The target is isoamylase from the Bacteroidota/Chlorobiota group.

Target sequence: MIKKVNKRSSDQVKVTFVLPGDHPHGDEVSVVGDFNNWTPGEHEFVRRSNQTYSTNVMLPEDSRFTFRYYSEEDGWINEEDADDFEQNDFGETDCVVTT

Starting minibinder sequence: QSLYEKVAELNAELRKKVREENNKKITSKRNTFIGTIDDFNEEPTEQTFKDLMDSTNELLELIKKEGTKELLKHFYKIIPKAEKLIEEIIKENQ

Predicted structure:
């Protein structure tokens, strides 16, 4: 699930990526994409007090970013609720988030 | 540098050291500790501050019990960085 909150006084959108508390991919999952040079660990899903896992990214508005999830246990995972999907250069599917 | 990026940097530093321990309990508690900092950054209230303090103590106690001396020494360096970040979060929300 992806949540978006526009900051009224700025040109940025806070994008929150959410996984269920019972997801099967372990405690070392991160969002990787254009916004962090596809680097695992920079935007790690953390367990919140409401029992969900989430991570936040501040992104410029009116923009398009590709991303996936990476689990240290299970490898690459896609977000089913992405705004769009793109074929990458390796013949796999990347997720898209738009702001 | 945004507060979200500073929390991510703190996590990256601690996660690297915790991974060297290969201890799933410490890994899980580290994740919760960072999560309480993010919760406080999202909404700095008495409850989110208490959760942050509680998770800090719980992680510290677990590291004392099951962690290495090196991880314990490292976590004592993390605590003042977390305190500074807490101060910055409070200042940004005044």
């Amino acid at each position: 699930m992806i949540k978006k909150v526009n900051k009224r006084s700025s040109d940025q959108v806070k994008v929150t990526f959410v996984l269920p508390g019972d997801h099967p991919h372990g405690d070392e999952v991160s969002v990787v994409g254009d916004f962090n040079n596809w680097t695992p660990g920079e935007h790690e899903f953390v367990r919140r007090s409401n029992q969900t896992y989430s991570t936040n990214v501040m992104l410029p508005e009116d923009s398009r970013f590709t991303f996936r999830y990476y689990s240290e246990e299970d490898g690459w995972i896609n977000e089913e609720d992405a705004d769009d999907f793109e074929q990458n250069d390796f013949g796999e599917t990347d997720c898209v988030v738009t702001t | 540098q945004s507060l979200y990026e500073k929390v991510a940097e703190l996590n990256a530093e601690l996660r690297k050291k915790v991974r060297e321990e290969n201890n799933k309990k410490i890994t899980s508690k580290r994740n919760t500790f960072i999560g309480t900092i993010d919760d406080f950054n999202e909404e700095p209230t008495e409850q989110t501050f208490k959760d942050l303090m509680d998770s800090t103590n719980e992680l510290l106690e677990l590291i004392k019990k099951e962690g290495t001396k090196e991880l314990l020494k490292h976590f004592y360096k993390i605590i003042p960085k977390a305190e500074k970040l807490i101060e910055e979060i409070i200042k940004e929300n005044q």

All structures and binding effects here are model predictions, so experiments might show something different.

## Trial 1: D38E

Problem: The binder's Asp38, in helix 2, has no reliable contacts because the starting design has no settled placement on the target. Is the D38E variant worth pursuing for binding?

Solution: Yes, it is predicted to bind far better. Glu38 only grazes the target's Val46 and Arg48. Its longer reach may help, but such light contact does not explain the size of the gain. This variant becomes the parent, the best design so far, on which the next swap is made.

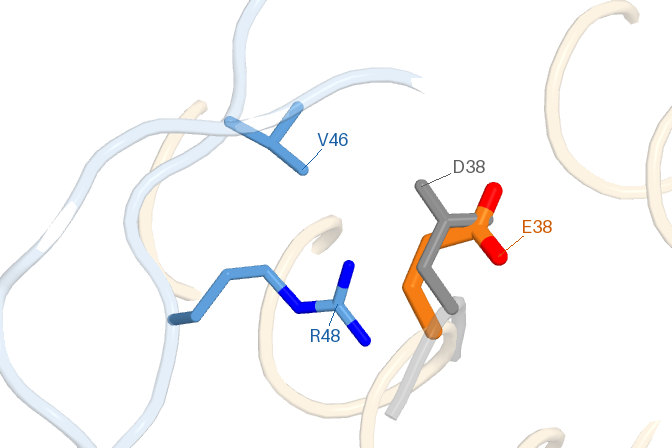
D38E, with the old side chain in gray, the new one in orange, and target residues Val46 and Arg48 in blue. Dashes in these pictures mark polar contacts in a single prediction; the text counts only contacts that most of the models share.

## Trial 2: I34Q

Problem: The binder's Ile34, in helix 2, rests against the target's Val46. Does the I34Q variant bind more tightly than the parent?

Solution: No, predicted binding is far weaker. The variant has no dependable placement, probably because polar glutamine is a poor partner for a hydrophobic valine. Ile34 stays.

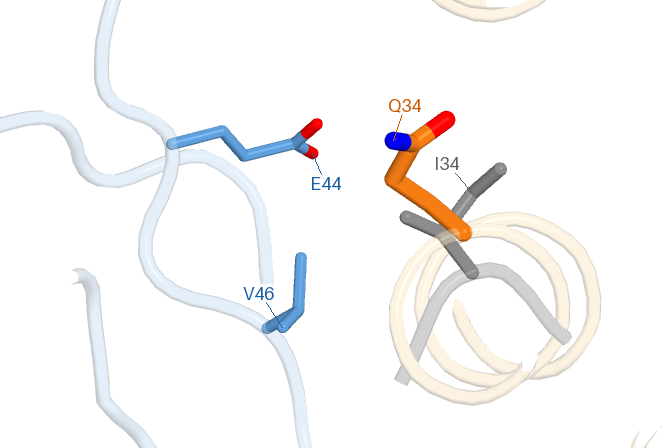
I34Q beside target residues Glu44 and Val46.

## Trial 3: R15K

Problem: In binder helix 1, Arg15 lies against the target's Gly41 and Glu44, hydrogen bonding to the glycine's backbone and forming a salt bridge with the glutamate. Would replacing the parent with the R15K variant improve binding?

Solution: No, it is a large predicted setback, and the binder's position becomes uncertain. Lysine keeps the charge, which suggests that arginine's reach and broad hydrogen-bonding tip also matter here. Arg15 is kept.

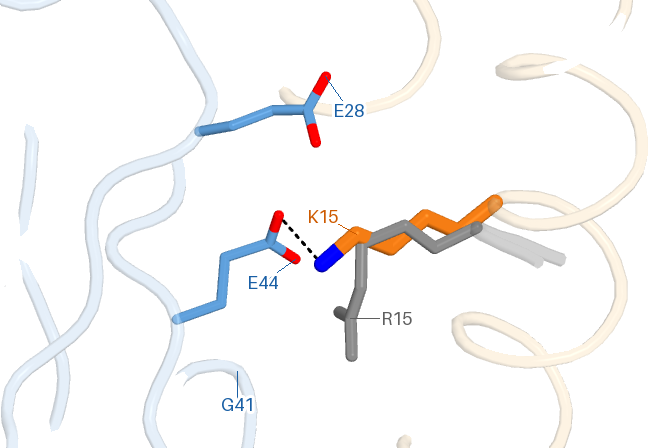
R15K with target residues Glu28, Gly41 and Glu44.

## Trial 4: R19M

Problem: Arg19, a turn further along binder helix 1, forms salt bridges with the target's Glu28 and Glu72. What does R19M do to affinity?

Solution: It lowers predicted affinity sharply, and no clear binding arrangement emerges. Methionine is long but neutral, so the loss of charge pairing is the likely cause. The parent stands.

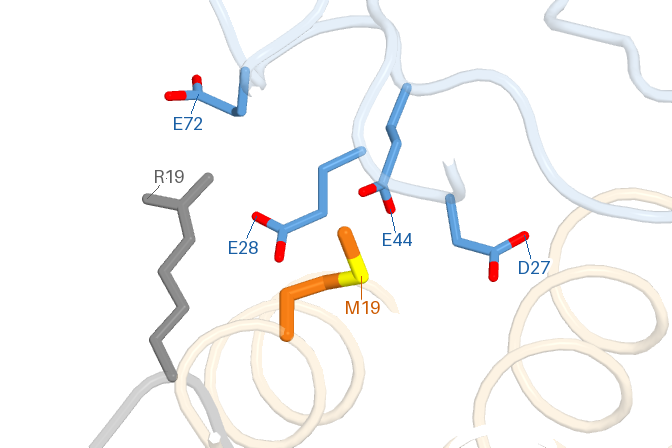
R19M overlaid on the parent's pose, with target residues Asp27, Glu28, Glu44 and Glu72.

## Trial 5: R30K

Problem: The binder's Arg30, in helix 2, makes a salt bridge with the target's Glu44. Could R30K give the binder a tighter hold?

Solution: No, the modelled hold is much looser, with no reliable fit to the target. The shorter lysine may be unable to meet the glutamate at the same distance and angle. Arg30 remains.

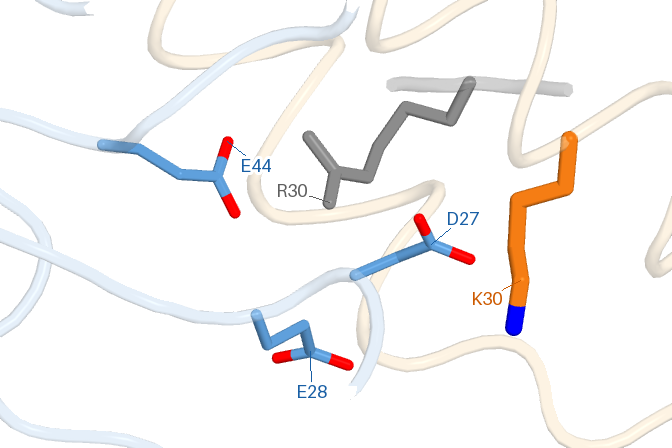
R30K overlaid on the parent's pose, with target residues Asp27, Glu28 and Glu44.

## Trial 6: D39N

Problem: Asp39, in binder helix 2, sits against the target's Arg48, forms a salt bridge with it, and hydrogen bonds to the backbone of neighbouring Ser49. Is D39N likely to hurt the interaction?

Solution: Yes, it is expected to hurt badly, leaving the binder without a settled position. Asparagine has nearly the same shape as aspartate, which points to the missing negative charge. The swap is dropped.

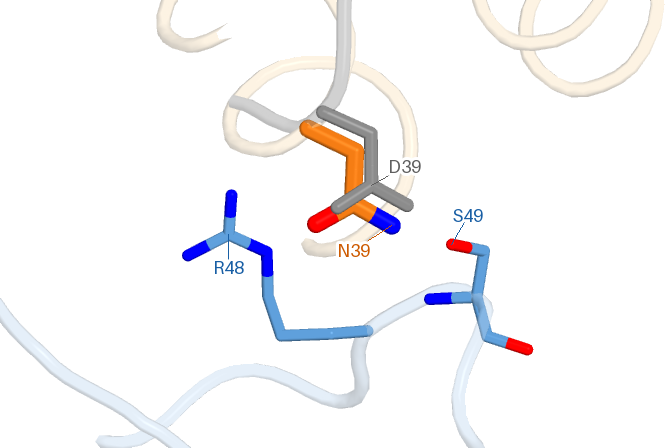
D39N overlaid on the parent's pose, with target residues Arg48 and Ser49.

## Trial 7: I34V

Problem: The binder's Ile34 makes a hydrophobic contact from helix 2 to the target's Val46. Is the I34V variant worth pursuing?

Solution: No, it is predicted to bind far worse and cannot be placed with confidence. Valine is also hydrophobic but has one carbon fewer, so this contact seems to need reach as well as nonpolar character. The parent keeps Ile34.

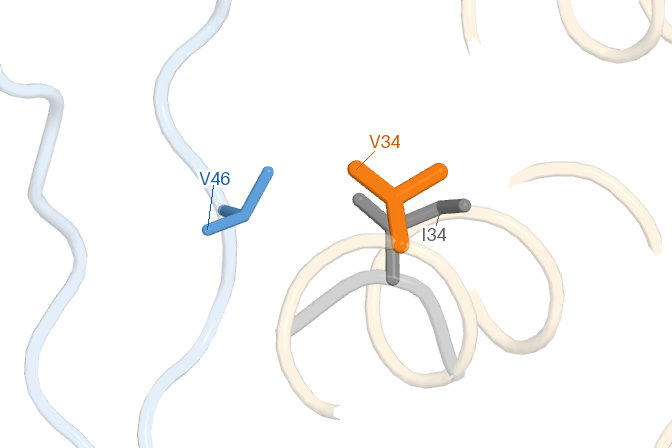
I34V beside target residue Val46.

## Trial 8: A12K

Problem: Ala12, in binder helix 1, makes no consistent contact with the target. Does the A12K variant bind more tightly than the parent?

Solution: Yes, predicted binding is far tighter. Lys12 forms a salt bridge with the target's Glu42, apparently engaging an acidic loop residue that alanine cannot reach or attract. This variant becomes the parent.

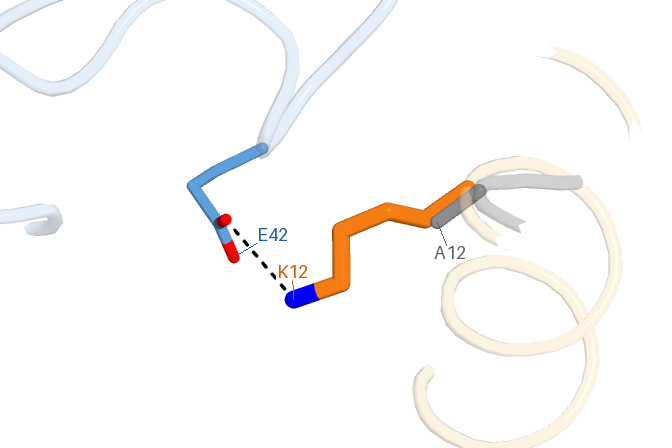
A12K beside target residue Glu42.

## Trial 9: N31L

Problem: Asn31, in binder helix 2, hydrogen bonds to the target's backbone at Asp27, Phe45 and Arg47, and rests against its Asp27 and Val46. Would trading the parent for the N31L variant improve binding?

Solution: Yes, it is a predicted improvement. Leu31 nestles against the target's Asp27, Glu44 and Val46, and its backbone hydrogen bonds to that of Arg47. Nonpolar packing may outweigh the lost hydrogen bonds, though contacts shift elsewhere too.

Binder Tyr4 now leans on target Lys14, binder Arg30 pairs with target Glu28, and binder Glu38 replaces binder Glu42 in hydrogen bonding to target Asn56. Binder Arg15 stops packing against target Glu44, and binder Ser28 loses its hydrogen bond to target Asp27. N31L is carried forward.

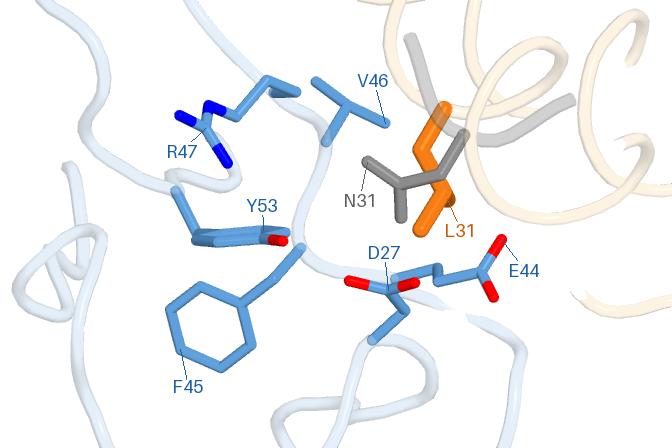
N31L among target residues Asp27, Glu44, Phe45, Val46, Arg47 and Tyr53.

## Trial 10: N11K

Problem: The binder's Asn11, in helix 1, hydrogen bonds to the target's Glu44. What does N11K do to affinity?

Solution: It greatly lowers computed affinity. Lys11 finds no steady partner, and the binder's Tyr4 loses contact with the target's Lys14 and Asn56. Despite the nearby acid, lysine may be too long to fit where a compact amide does. Asn11 stays.

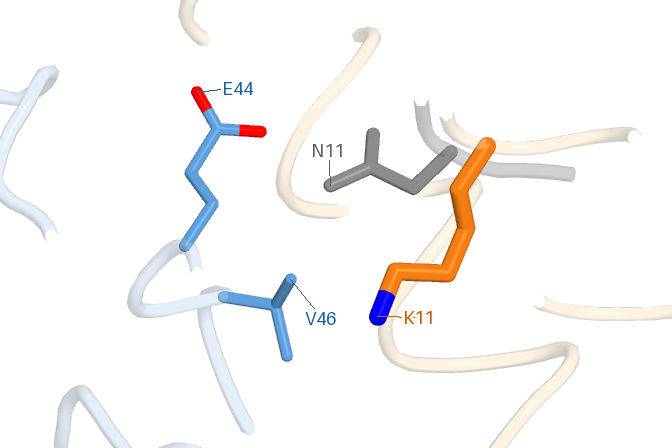
N11K with target residues Glu44 and Val46.

## Trial 11: R15P

Problem: In the current parent, Arg15 of helix 1 touches the target's Gly41 and hydrogen bonds to its backbone. Could R15P tighten the binder's hold?

Solution: No, the predicted hold is far looser, and the complex has no well-defined arrangement. Proline cannot offer arginine's interactions and, lacking a backbone amide hydrogen, probably distorts the helix as well. The parent is unchanged.

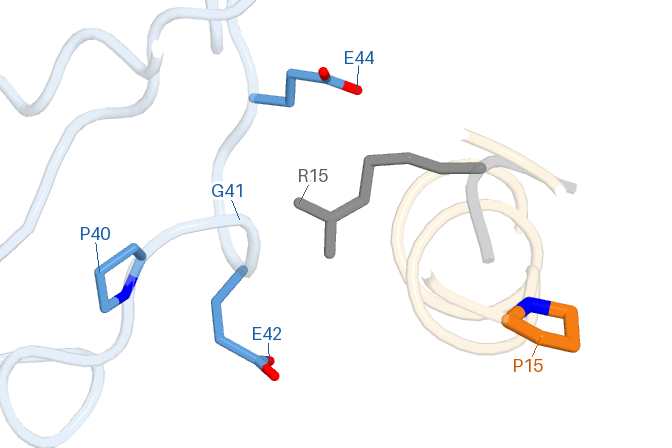
R15P overlaid on the parent's pose, with target residues Pro40, Gly41, Glu42 and Glu44.

## Trial 12: E42D

Problem: The binder's own Glu42, in helix 2, forms salt bridges with the target's Lys14 and Arg48. Is E42D likely to hurt the interaction?

Solution: No, it is predicted to help. Asp42 keeps the same salt bridges, so the contacts alone do not explain the gain. A shorter acid may give up less flexibility on binding. This variant becomes the parent.

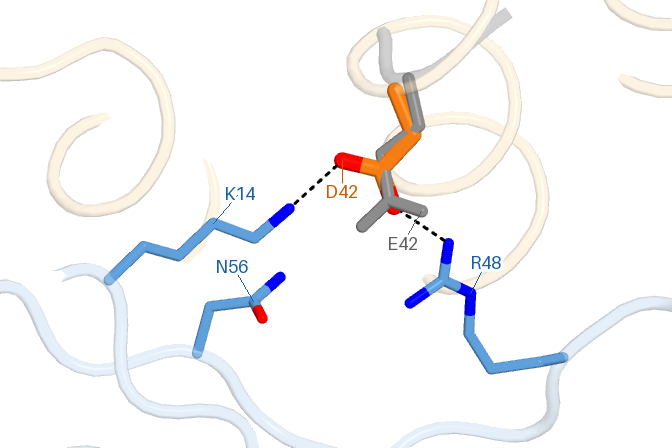
E42D with target residues Lys14, Arg48 and Asn56.

## Trial 13: R15E

Problem: Arg15, in binder helix 1, now lies against the target's Gly41 and forms salt bridges with its Glu44 and Glu72. Is the R15E variant worth pursuing for binding?

Solution: No, modelled binding is far worse, with no trustworthy placement. Reversing the charge puts an acid among acids, likely turning attraction into repulsion. Arg15 is retained.

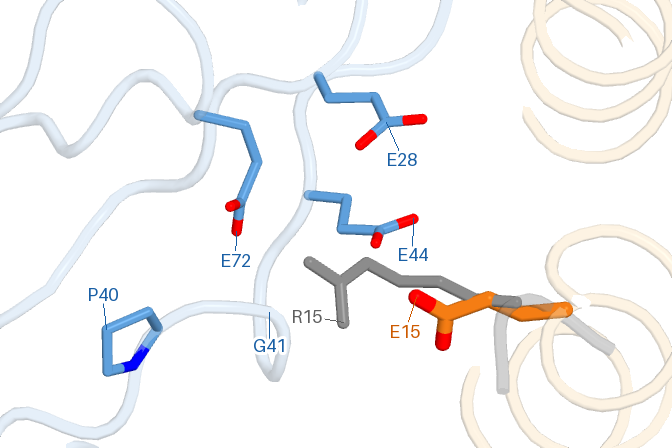
R15E among target residues Glu28, Pro40, Gly41, Glu44 and Glu72.

## Trial 14: R19K

Problem: The binder's Arg19 still pairs with the target's Glu28 and Glu72 from helix 1. Does the R19K variant bind more tightly than the parent?

Solution: No, predicted binding is essentially unchanged. Lys19 makes the same salt bridges. Taken with R19M, this suggests that positive charge matters more here than the exact shape of the side chain. The parent keeps Arg19.

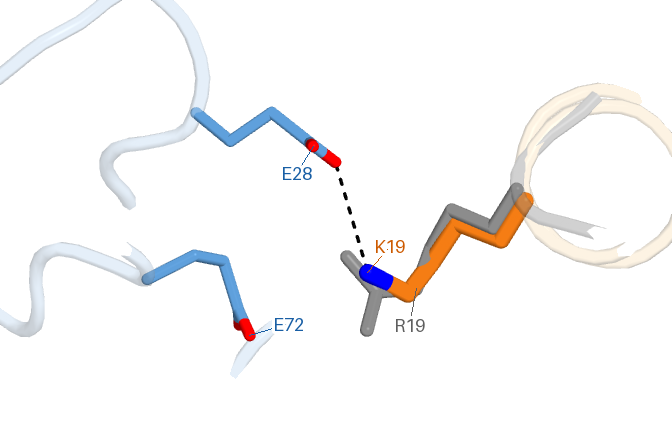
R19K with target residues Glu28 and Glu72.

## Trial 15: L31G

Problem: Leu31, in binder helix 2, fits against the target's Asp27, Glu44 and Val46 and shares a backbone hydrogen bond with its Arg47. Would moving from the parent to the L31G variant improve binding?

Solution: No, it is a major predicted setback, and the binder no longer docks convincingly. Glycine lacks the side chain that lets either asparagine or leucine touch this patch, and its flexibility may also weaken the helix. Leu31 stays.

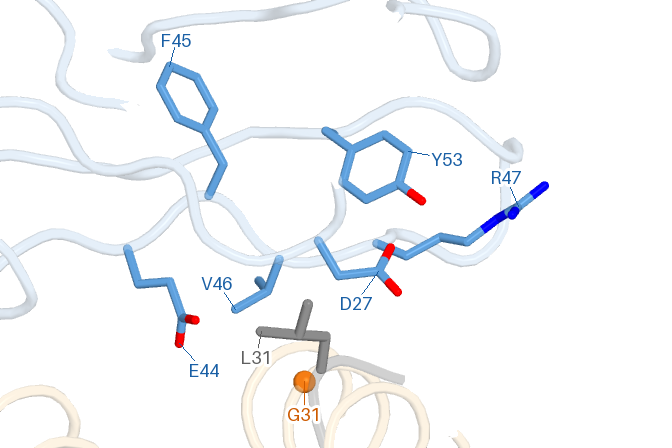
L31G among target residues Asp27, Glu44, Phe45, Val46, Arg47 and Tyr53.

## Trial 16: D39W

Problem: Asp39, in binder helix 2, forms a salt bridge with the target's Arg48 and hydrogen bonds to the backbone and side chain of its Ser49. What does D39W do to affinity?

Solution: It lowers predicted affinity substantially. Trp39 rests against target Arg48 but makes neither the salt bridge nor the hydrogen bonds. Binder Glu38 also loses its contacts with target Arg48, while binder Arg15 leaves target Gly41 and gains a salt bridge with target Glu28. As with D39N, removing the charge seems costly, and added bulk does not compensate. The swap is dropped.

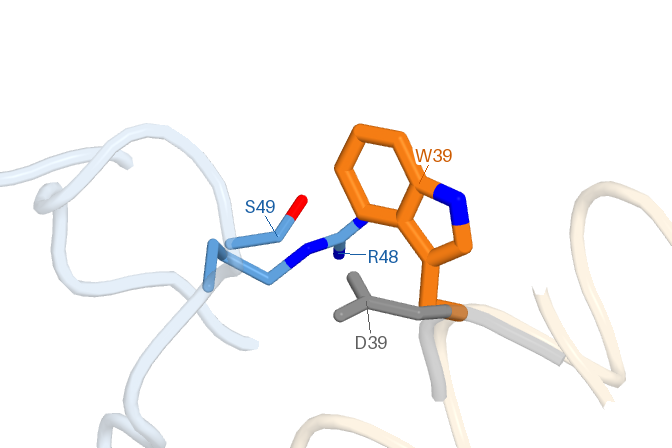
D39W beside target residues Arg48 and Ser49.

## What the target wants

The best design is the variant from trial 12, which carries A12K, N31L, D38E and E42D and is predicted to bind far better than the start.

Final sequence: QSLYEKVAELNKELRKKVREENNKKITSKRLTFIGTIEDFNDEPTEQTFKDLMDSTNELLELIKKEGTKELLKHFYKIIPKAEKLIEEIIKENQ

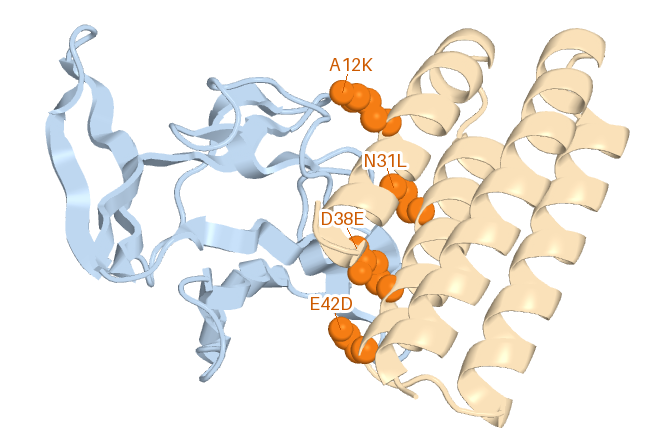
The final complex, with the target in pale blue, the binder in pale orange, and side chains that differ from the start as orange spheres.

The predictions favor positive binder residues facing the target's acidic loops at Glu28, Glu42, Glu44 and Glu72. That means arginine at binder positions 15 and 30, lysine at 12, and either at 19. Position 11 does better with a compact asparagine than with lysine.

Over the target's Val46, they favor sizeable hydrophobic side chains, the binder's Leu31 and Ile34. Around the target's basic Arg48 and Lys14, they favor acids of particular lengths: glutamate at binder position 38 and aspartate at 39 and 42. The binder's Tyr4 also contacts the target's Lys14, Asn56 and Met58, though no swap tests it.

In the binder, the predictions argue against removing the charge at 19 or 39, placing an acid or proline at 15, shrinking 31 or 34, and making 34 polar. Even conservative swaps deserve care, since lysine at 15 or 30 costs a great deal of predicted binding.